# A nanobody on the helical face of an ABM domain

The surface covered by this nanobody was mostly helical. One stretch offered charged side chains mixed with hydrophobic ones and ran into a short loop, with a second helical stretch alongside. The target was an ABM domain-containing protein from Bacteroidota, possibly one domain of a larger chain.

Target sequence: MFVRLTFLTIQSKDAEKMKRIYIDKITPVVKAQKGNVGIRLLEPVKGENPEYVSLTEWQTAADAEAYEASGTYRQLVDSLKDMYTAKPVLKTYNVVESKVAITP

Starting nanobody, 120 residues: DVQLVESGGGLVQAGGSLGLSCAASGTIGSDYFVGWYRQAPGKQREMVATSTPSGDTFYADSAKGRFTISRDNAKNTVYLQMNSLKPEDTAVYYCNYFNPDRLDERGDYWGQGTQVTVSS

Structure prediction before any mutation:
Amino acid sequence: MFVRLTFLTIQSKDAEKMKRIYIDKITPVVKAQKGNVGIRLLEPVKGENPEYVSLTEWQTAADAEAYEASGTYRQLVDSLKDMYTAKPVLKTYNVVESKVAITP
Amino acid sequence: DVQLVESGGGLVQAGGSLGLSCAASGTIGSDYFVGWYRQAPGKQREMVATSTPSGDTFYADSAKGRFTISRDNAKNTVYLQMNSLKPEDTAVYYCNYFNPDRLDERGDYWGQGTQVTVSS
């Protein structure tokens, strides 16, 4: 499991519009990319953290690299560019997995 | 107050082509996303192609290189040209118009769907 986090700092006046676009229009695009396992938008709690986080999960690092290489990621990030107060930051991770089964 | 009418669906042989259209009646405004989604039996609805208000286009990996979304704002119509069709493209295809500036009215409109069937 390979994870991409994009940190987004959004103007307060645009927050509801950004969330609507992300859930209704960005999410389906990303889910339609090969190897996408999941996508979530994280919003700050109580407004003390200025950042939203776009979290995408990928079957393999190669799938995530293809998503970026296709230009799809850049175009999606740029579709919100007028709403940012700072440039988005991308960080990538591997998931550290437990091998213990939880279900019977 | 906005009605969406899809047309152009039908039965086509594998390797063939089909053009879908979706005409909107009523006033939609100029700043809207348009898109085509599909749902095969037993599967979740998936995005096939979308276009942003600025004209950027996005495609599912399964459609890339074969399908083309376009729009005619003067006619309030969005199109999906589907080439090199495969049996896996068999689904009900839905058009969608979405105005992100209509937060209080849910500016999200869906067509009734049109069946596309691709035989081998």
């Amino acid at each position: 499991m390979f994870v991409r986090l994009t940190f987004l700092t959004i103007q307060s006046k645009d927050a509801e519009k950004m969330k609507r676009i992300y859930i209704d229009k960005i999410t389906p695009v990303v889910k339609a990319q090969k190897g996408n396992v999941g996508i979530r938008l994280l919003e700050p709690v109580k407004g003390e953290n200025p950042e939203y986080v776009s979290l995408t999960e990928w079957q393999t690092a190669a799938d995530a690299e293809a998503y970026e290489a296709s230009g799809t990621y850049r175009q999606l990030v740029d579709s919100l560019k007028d709403m940012y107060t700072a440039k988005p930051v991308l960080k990538t991770y591997n998931v550290v997995e437990s091998k213990v089964a939880i279900t019977p | 107050d906005v009605q969406l009418v899809e047309s152009g669906g039908g039965l086509v042989q594998a390797g063939g082509s089909l053009g879908l259209s979706c005409a909107a009646s009523g006033t939609i405004g100029s700043d809207y996303f348009v898109g085509w989604y599909r749902q095969a039996p037993g599967k979740q609805r998936e995005m096939v192609a979308t276009s942003t208000p600025s004209g950027d286009t996005f495609y599912a990996d399964s459609a890339k290189g074969r399908f083309t979304i376009s729009r005619d704002n003067a006619k309030n119509t969005v199109y999906l040209q589907m080439n090199s069709l495969k049996p896996e493209d068999t689904a009900v295809y839905y058009c969608n118009y979405f105005n992100p500036d209509r937060l209080d009215e849910r500016g999200d409109y869906w067509g009734q769907g049109t069946q596309v069937t691709v035989s081998s």

Residues are numbered sequentially along each chain, without an antibody numbering scheme. All structures and binding effects were computed, and none was measured. Each variant was built on the best design so far, the baseline, and compared with it. Mutated residues always belong to the nanobody.

## The CDR2 and CDR3 contacts

In the starting design, Phe58 of CDR2 lay against target Val29, Gln75 and Leu76. In CDR3, Phe98 covered target Arg20, Ile21, Asp24 and Lys25, and Leu103 met target Glu16 and Arg20. F58S/F98L/L103V changed all three and was predicted to weaken binding greatly. The complex could not be modelled reliably. Shrinking three side chains probably removed too much packing, though their shares cannot be separated.

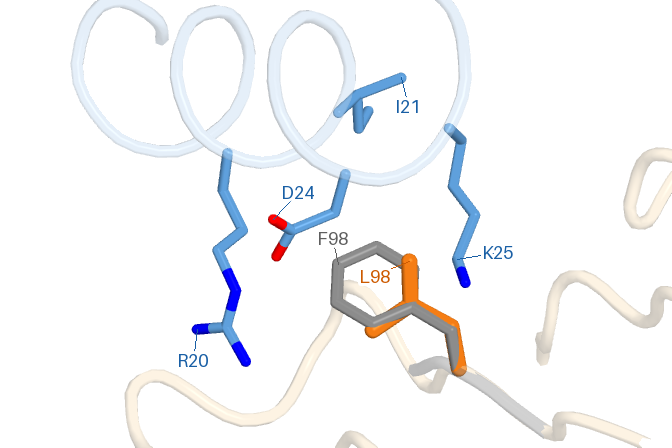
F98L overlaid on the baseline pose beside target Arg20, Ile21, Asp24 and Lys25, with the old side chain gray, the new one orange and target residues blue. Here and below, any dashes link polar atoms that lie close in one sampled model; the text counts only contacts that most of the models share.

R102G removed a CDR3 arginine that only grazed target Arg20. The predicted effect was positive, and this variant became the baseline. The backbones of Gly102 and nearby Pro100 both gained hydrogen bonds to that target arginine. Losing a positive charge beside another may have let the loop settle closer.

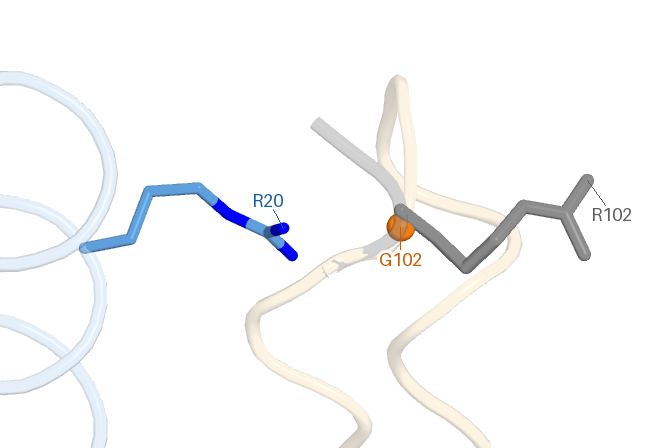
R102G next to target Arg20.

Phe58 now also reached target Thr72, while in CDR3 Asp104 brushed target Arg20 and Asp108 sat near the like charge of target Asp24. F58L/D104N/D108N badly underperformed in silico and gave no dependable pose. Any benefit from easing the repulsion may have been outweighed by losing the ring.

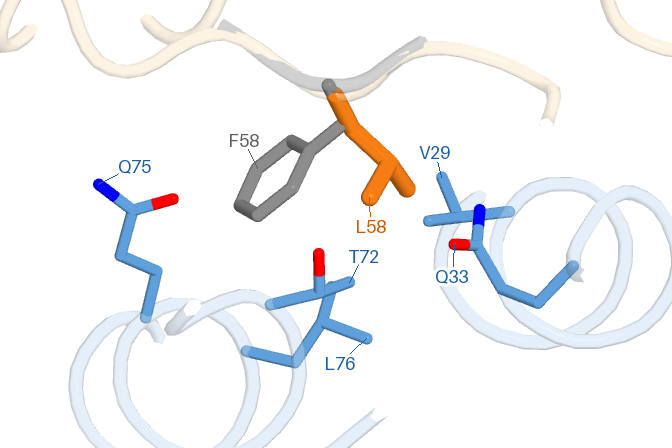
F58L on the baseline pose, with target Val29, Gln33, Thr72, Gln75 and Leu76.

Y59E/G102N/D104E altered Tyr59, hydrogen-bonded through its backbone to target Gln33, along with Gly102 and Asp104, both near target Arg20. Binding was predicted to be much weaker. Glu59 kept the backbone bond, but neither new CDR3 residue held a steady contact. The nanobody also lost the bond from Pro100 to target Arg20, the packing of Phe98 on target Asp24 and the bond from Asp61 to target Lys34, suggesting a looser fit overall.

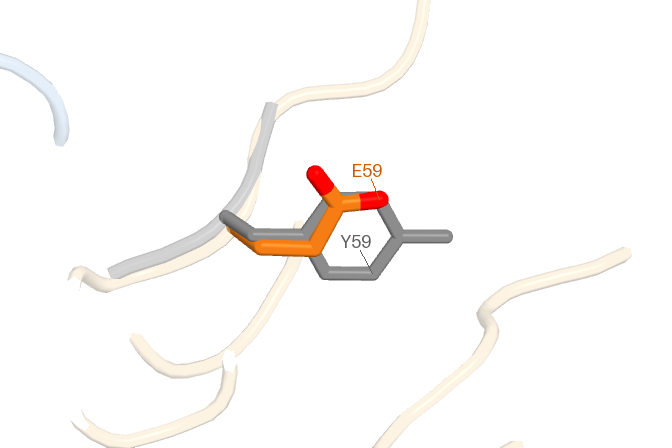
Y59E, with no target residue near enough to be drawn.

F58Y added a single hydroxyl to the ring resting on target Val29, Thr72, Gln75 and Leu76. It was predicted to impair binding severely, and the placement of the nanobody became uncertain. A polar tip may be poorly tolerated on this partly hydrophobic patch.

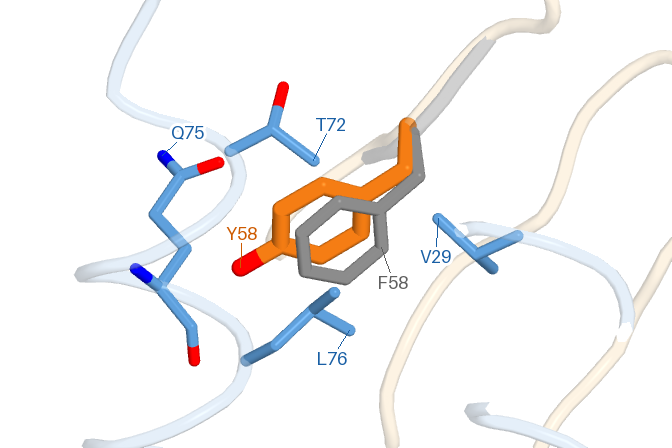
F58Y overlaid on the baseline pose among target Val29, Thr72, Gln75 and Leu76.

Asp56 and Thr57 of CDR2 barely reached target Gln75, whereas Phe98 lay across the helix around target Ile21. D56Y/T57H/F98R was expected to hurt considerably. No reliable complex emerged, but an arginine between target Arg20 and Lys25 would plausibly be repelled.

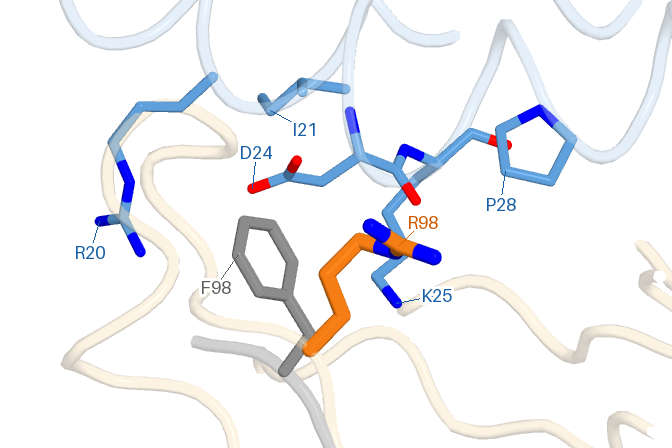
F98R on the baseline pose, with target Arg20, Ile21, Asp24, Lys25 and Pro28.

## The rim of the interface

S30D/D56I/G102I combined Ser30 of CDR1, which had no steady contact, with Asp56 beside target Gln75 and Gly102, bonded to target Arg20. This variant outperformed the baseline in silico and replaced it. Ile56 packed against target Gln75, Ile102 preserved the backbone bond, and Asp30 remained unengaged. The added packing is a plausible explanation, although no mutation was isolated. Glycine itself was evidently not required at position 102.

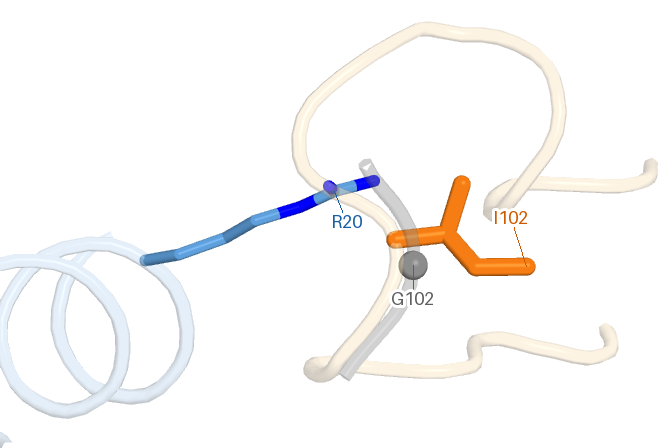
G102I next to target Arg20.

Tyr59 still held target Gln33 through its backbone, while Asn99 and Asp108 lightly touched target Arg20. Y59L/N99D/D108N was predicted to strengthen binding, and all three mutations were carried forward. Asn108 donated a hydrogen bond to target Asp24, Leu59 kept the backbone bond, and Asp99 made no lasting contact. Leu103 gained packing on target Lys17, while the bonds from Asp61 to target Lys34 and Ile102 to target Arg20 disappeared. An amide suits a neighboring carboxylate better than another acid does. D108N had also appeared in an unfavorable variant, however, so its own contribution remains an inference.

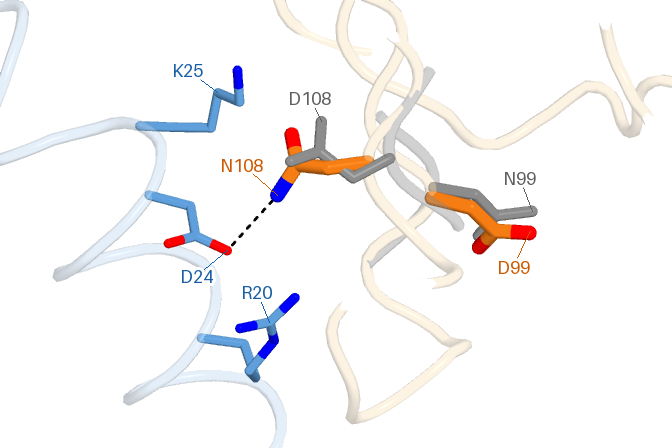
D108N and N99D, with target Arg20, Asp24 and Lys25.

## Across the two helical stretches

L59A/F98K/P100Y changed Leu59, bonded to target Gln33, and the CDR3 residues Phe98 and Pro100, which shared target Ile21, with the proline also touching target Lys17. The predicted effect was strongly negative. The nanobody adopted a different pose, leaving Ala59 without a steady partner and Lys98 against target Lys87. Tyr100 packed on target Val77, Lys81, Tyr84 and Pro88 and hydrogen-bonded to target Arg74 and Asp78. These contacts probably reflected loss of the original fit more than discovery of a useful site.

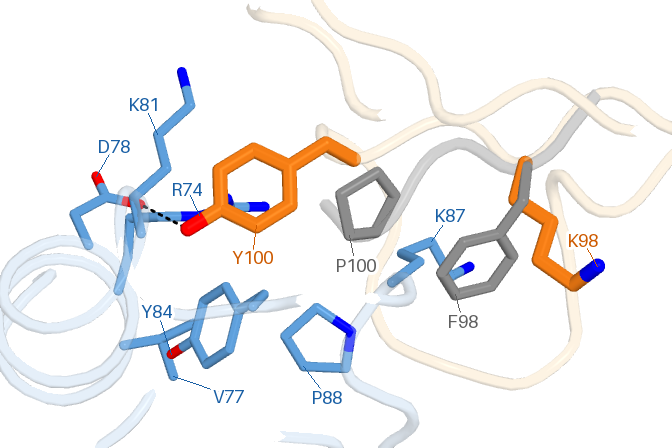
P100Y and F98K, with the old binder laid onto the new pose, beside target Arg74, Val77, Asp78, Lys81, Tyr84, Lys87 and Pro88.

Within CDR2, Thr50 skimmed target Val29, Phe58 packed on it and Leu59 bonded to target Gln33. T50D/F58G/L59H was predicted to weaken binding sharply, and no trustworthy pose was found. Removing the ring while placing a charge near the valine would likely spoil a hydrophobic contact.

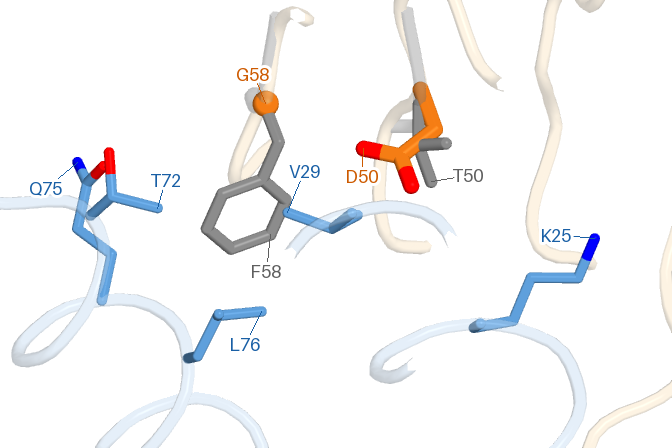
F58G and T50D on the baseline pose, with target Lys25, Val29, Thr72, Gln75 and Leu76.

T57S/F58I/L59F covered consecutive residues: Thr57 near target Gln75, Phe58 on its usual patch and Leu59 at target Gln33. It underperformed in silico. Ser57 and Phe59 behaved like their predecessors, while Ile58 kept target Gln75 and Leu76 but lost Val29. Framework Met47 gained packing on target Ala32, and Asp61 regained its bond to target Lys34, but these apparently could not compensate for the shorter reach at position 58.

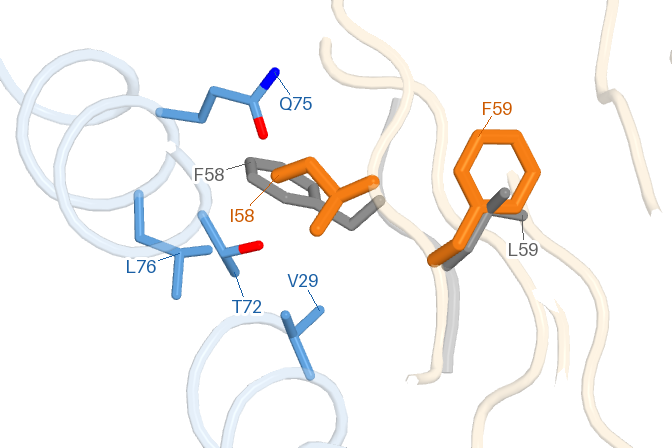
F58I and L59F, with target Val29, Thr72, Gln75 and Leu76.

F58I/F98W/I102L replaced the phenylalanines on target Val29 and Ile21 respectively, plus Ile102, which by now only grazed target Arg20. It was expected to hurt badly. With no well-defined complex to inspect, the simplest reading is that disturbing both aromatic contacts was too much.

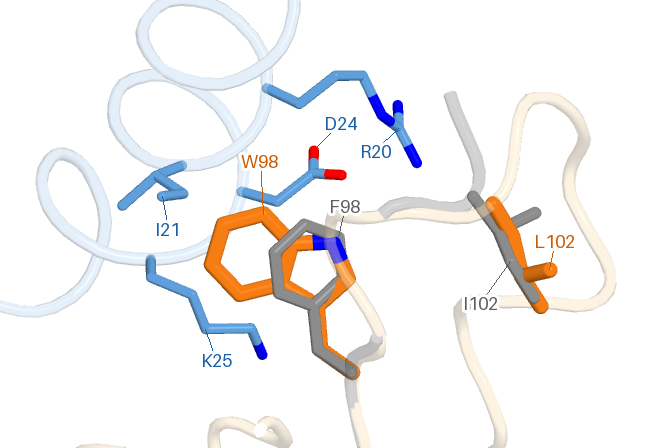
F98W and I102L overlaid on the baseline pose, with target Arg20, Ile21, Asp24 and Lys25.

F58Y was then tried on this newer baseline, where Phe58 touched target Val29, Gln75 and Leu76. Again it was predicted to impair binding greatly. This time a pose was obtained: Tyr58 kept those contacts, added target Thr72 and hydrogen-bonded to the backbone of target Gln75. However, Phe33 of CDR1 lost its packing on target Ile21. Accommodating the hydroxyl may have shifted the nanobody, so a locally richer contact came at a cost elsewhere.

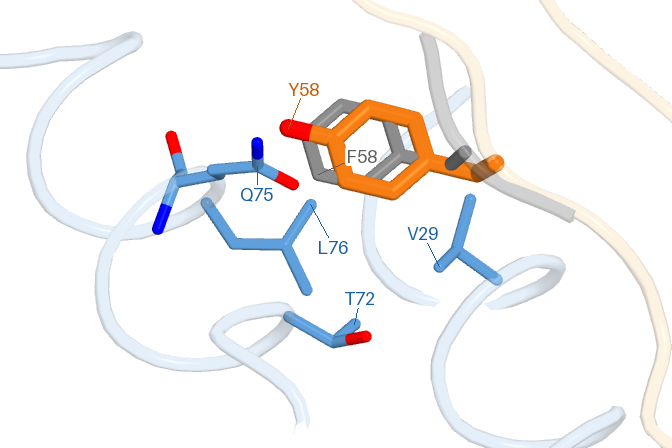
F58Y among target Val29, Thr72, Gln75 and Leu76.

## Around target Asp24 and Lys25

N108Q lengthened by one methylene the amide that hydrogen-bonded to target Asp24. The predicted effect was negative. Gln108 made the same bond, so the contacts do not explain the loss, though a longer, more flexible side chain may cost more to hold still.

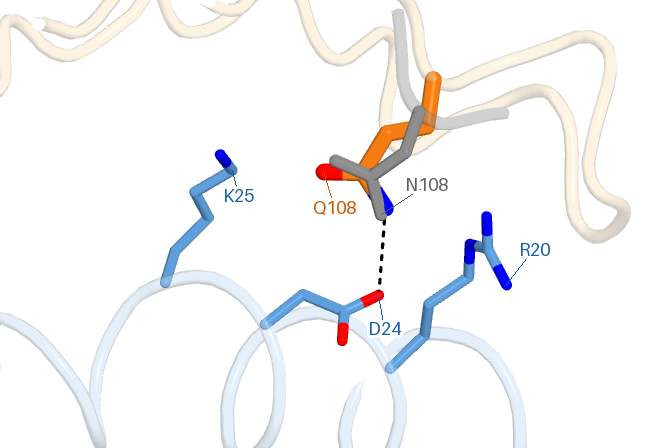
N108Q, with target Arg20, Asp24 and Lys25.

Phe33 of the nanobody packed on target Ile21 and Lys25, Phe58 on the patch around target Leu76, and Asn108 bonded to target Asp24. F33Y/F58V/N108D fell far below the baseline in silico, without a credible pose. Restoring an acid beside the target aspartate probably compounded the reduced packing at position 58.

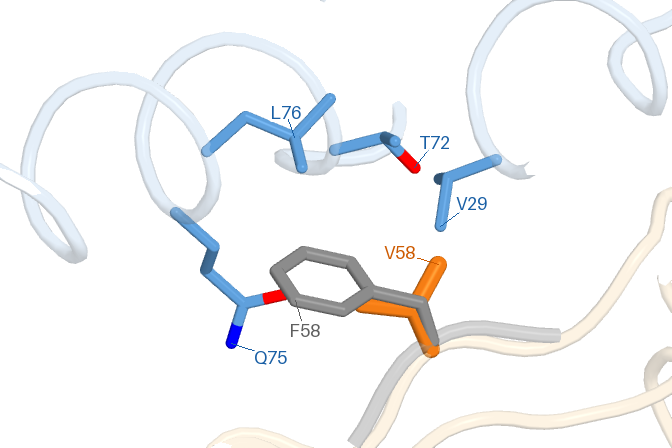
F58V on the baseline pose, with target Val29, Thr72, Gln75 and Leu76.

F98W alone enlarged the ring lying over target Arg20, Ile21, Asp24 and Lys25. It was predicted to weaken binding markedly. Trp98 touched the same residues, but framework Tyr37 lost its hydrogen bond to target Lys25 and its packing on target Pro28, and Asn108 let go of target Asp24. The bulkier indole seems to have held its neighbors away from the helix.

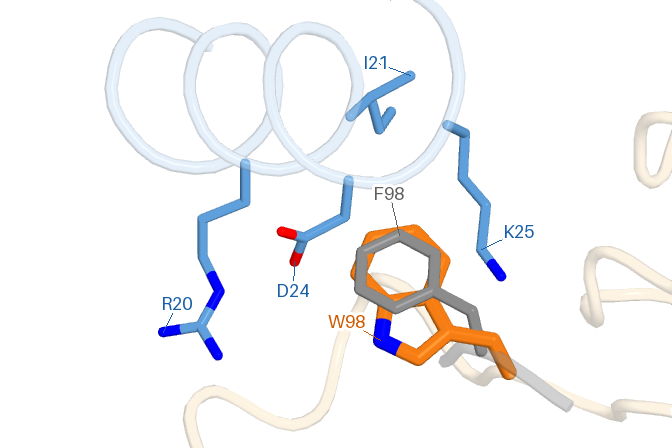
F98W against target Arg20, Ile21, Asp24 and Lys25.

## From CDR1 to the CDR2 and CDR3 loops

F33Y/F58V/L59Y changed Phe33 on target Ile21 and Lys25, Phe58 on target Val29, Gln75 and Leu76, and Leu59 at target Gln33. It was expected to hurt. All three replacements kept their partners, and hydrogen bonds appeared from Thr57, Asp61 and Lys64 to target Gln75, Lys34 and Ser70, respectively. Valine may simply bury less surface than phenylalanine. The loss was milder than with F33Y/F58V/N108D, consistent with the value of keeping Asn108, although position 59 differed too.

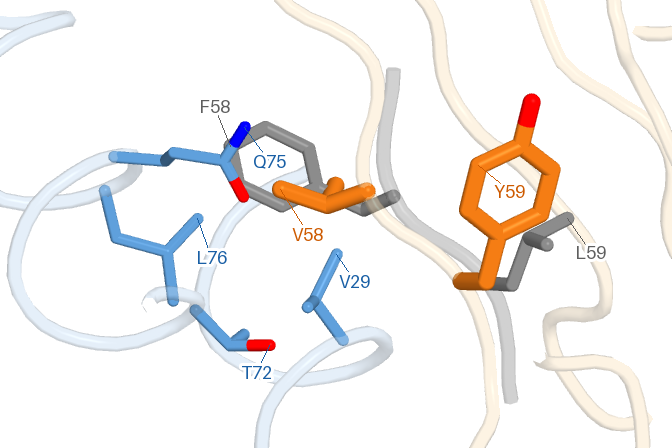
F58V and L59Y, with target Val29, Thr72, Gln75 and Leu76.

L103T put a small polar residue where Leu103 had rested on target Glu16 and Lys17. Predicted binding was essentially unchanged, and the baseline was kept. Thr103 only brushed target Arg20, and the bond from Asn108 to target Asp24 vanished. The leucine's packing therefore seemed dispensable, and that bond alone may not account for the preference for asparagine.

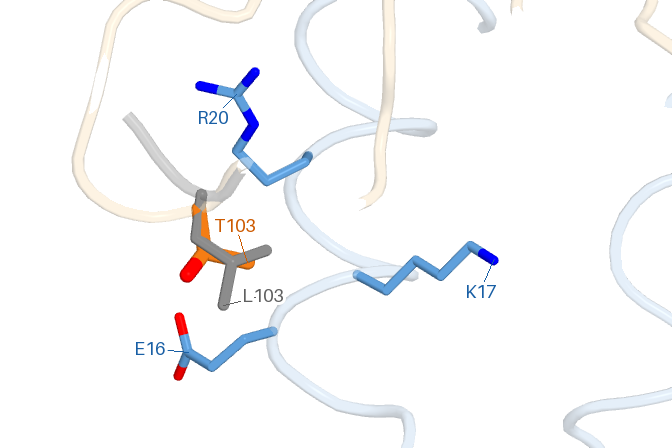
L103T, with target Glu16, Lys17 and Arg20.

F58S by itself removed the ring that bridged target Val29, Gln75 and Leu76. The predicted effect was large and negative. Ser58 reached only target Val29, and added hydrogen bonds from Thr57 to target Gln75 and Asp61 to target Lys34 did not make up for it. This suggests that the ring's packing across both helical stretches was a major contribution.

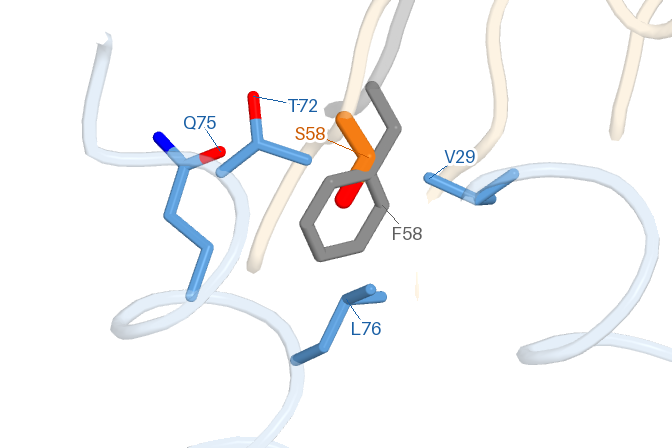
F58S, with target Val29, Thr72, Gln75 and Leu76.

## What the target favors

The best design was the baseline established by Y59L/N99D/D108N. It carried S30D/D56I/Y59L/N99D/R102I/D108N relative to the start, had a confidently modelled interface and was predicted to bind far better than the starting nanobody.

Final sequence: DVQLVESGGGLVQAGGSLGLSCAASGTIGDDYFVGWYRQAPGKQREMVATSTPSGITFLADSAKGRFTISRDNAKNTVYLQMNSLKPEDTAVYYCNYFDPDILDERGNYWGQGTQVTVSS

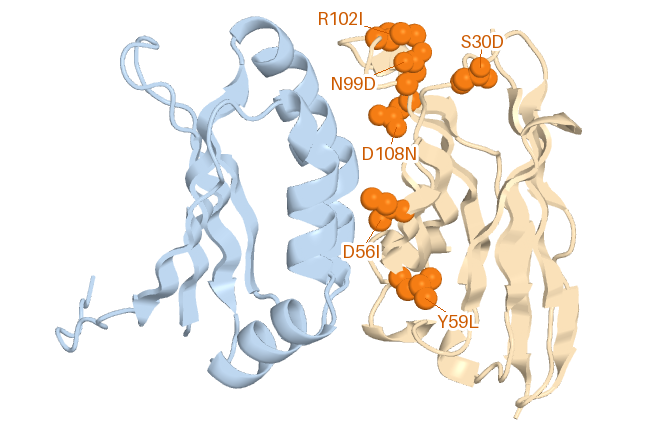
The whole final complex, with the target pale blue, the nanobody pale orange and side chains that differ from the start as orange spheres.

The predictions favored two phenylalanines as the nanobody's anchors: Phe58 across target Val29, Gln75 and Leu76, and Phe98 over target Arg20, Ile21, Asp24 and Lys25. Every variant replacing either fared worse, with single mutations implicating tyrosine and serine at 58 and tryptophan at 98.

Around them, the nanobody's Phe33, Tyr37, Met47 and Pro100 supplied further packing on the same helical stretch. Tyr37 and Asn96 hydrogen-bonded to target Lys25, Asp101 formed a salt bridge with target Lys17, and Leu59, Asp61 and Lys64 held the region around target Gln33. None of these was mutated alone.

The predicted gains came at the rim. They favored removing the arginine at nanobody position 102, near target Arg20, and, less certainly, a hydrophobic residue at 56 and a short neutral amide at 108, facing target Asp24. Position 103 tolerated a smaller polar residue. The predictions argued against placing like charges together, resizing either anchor, or trading aromatic packing for extra hydrogen bonds.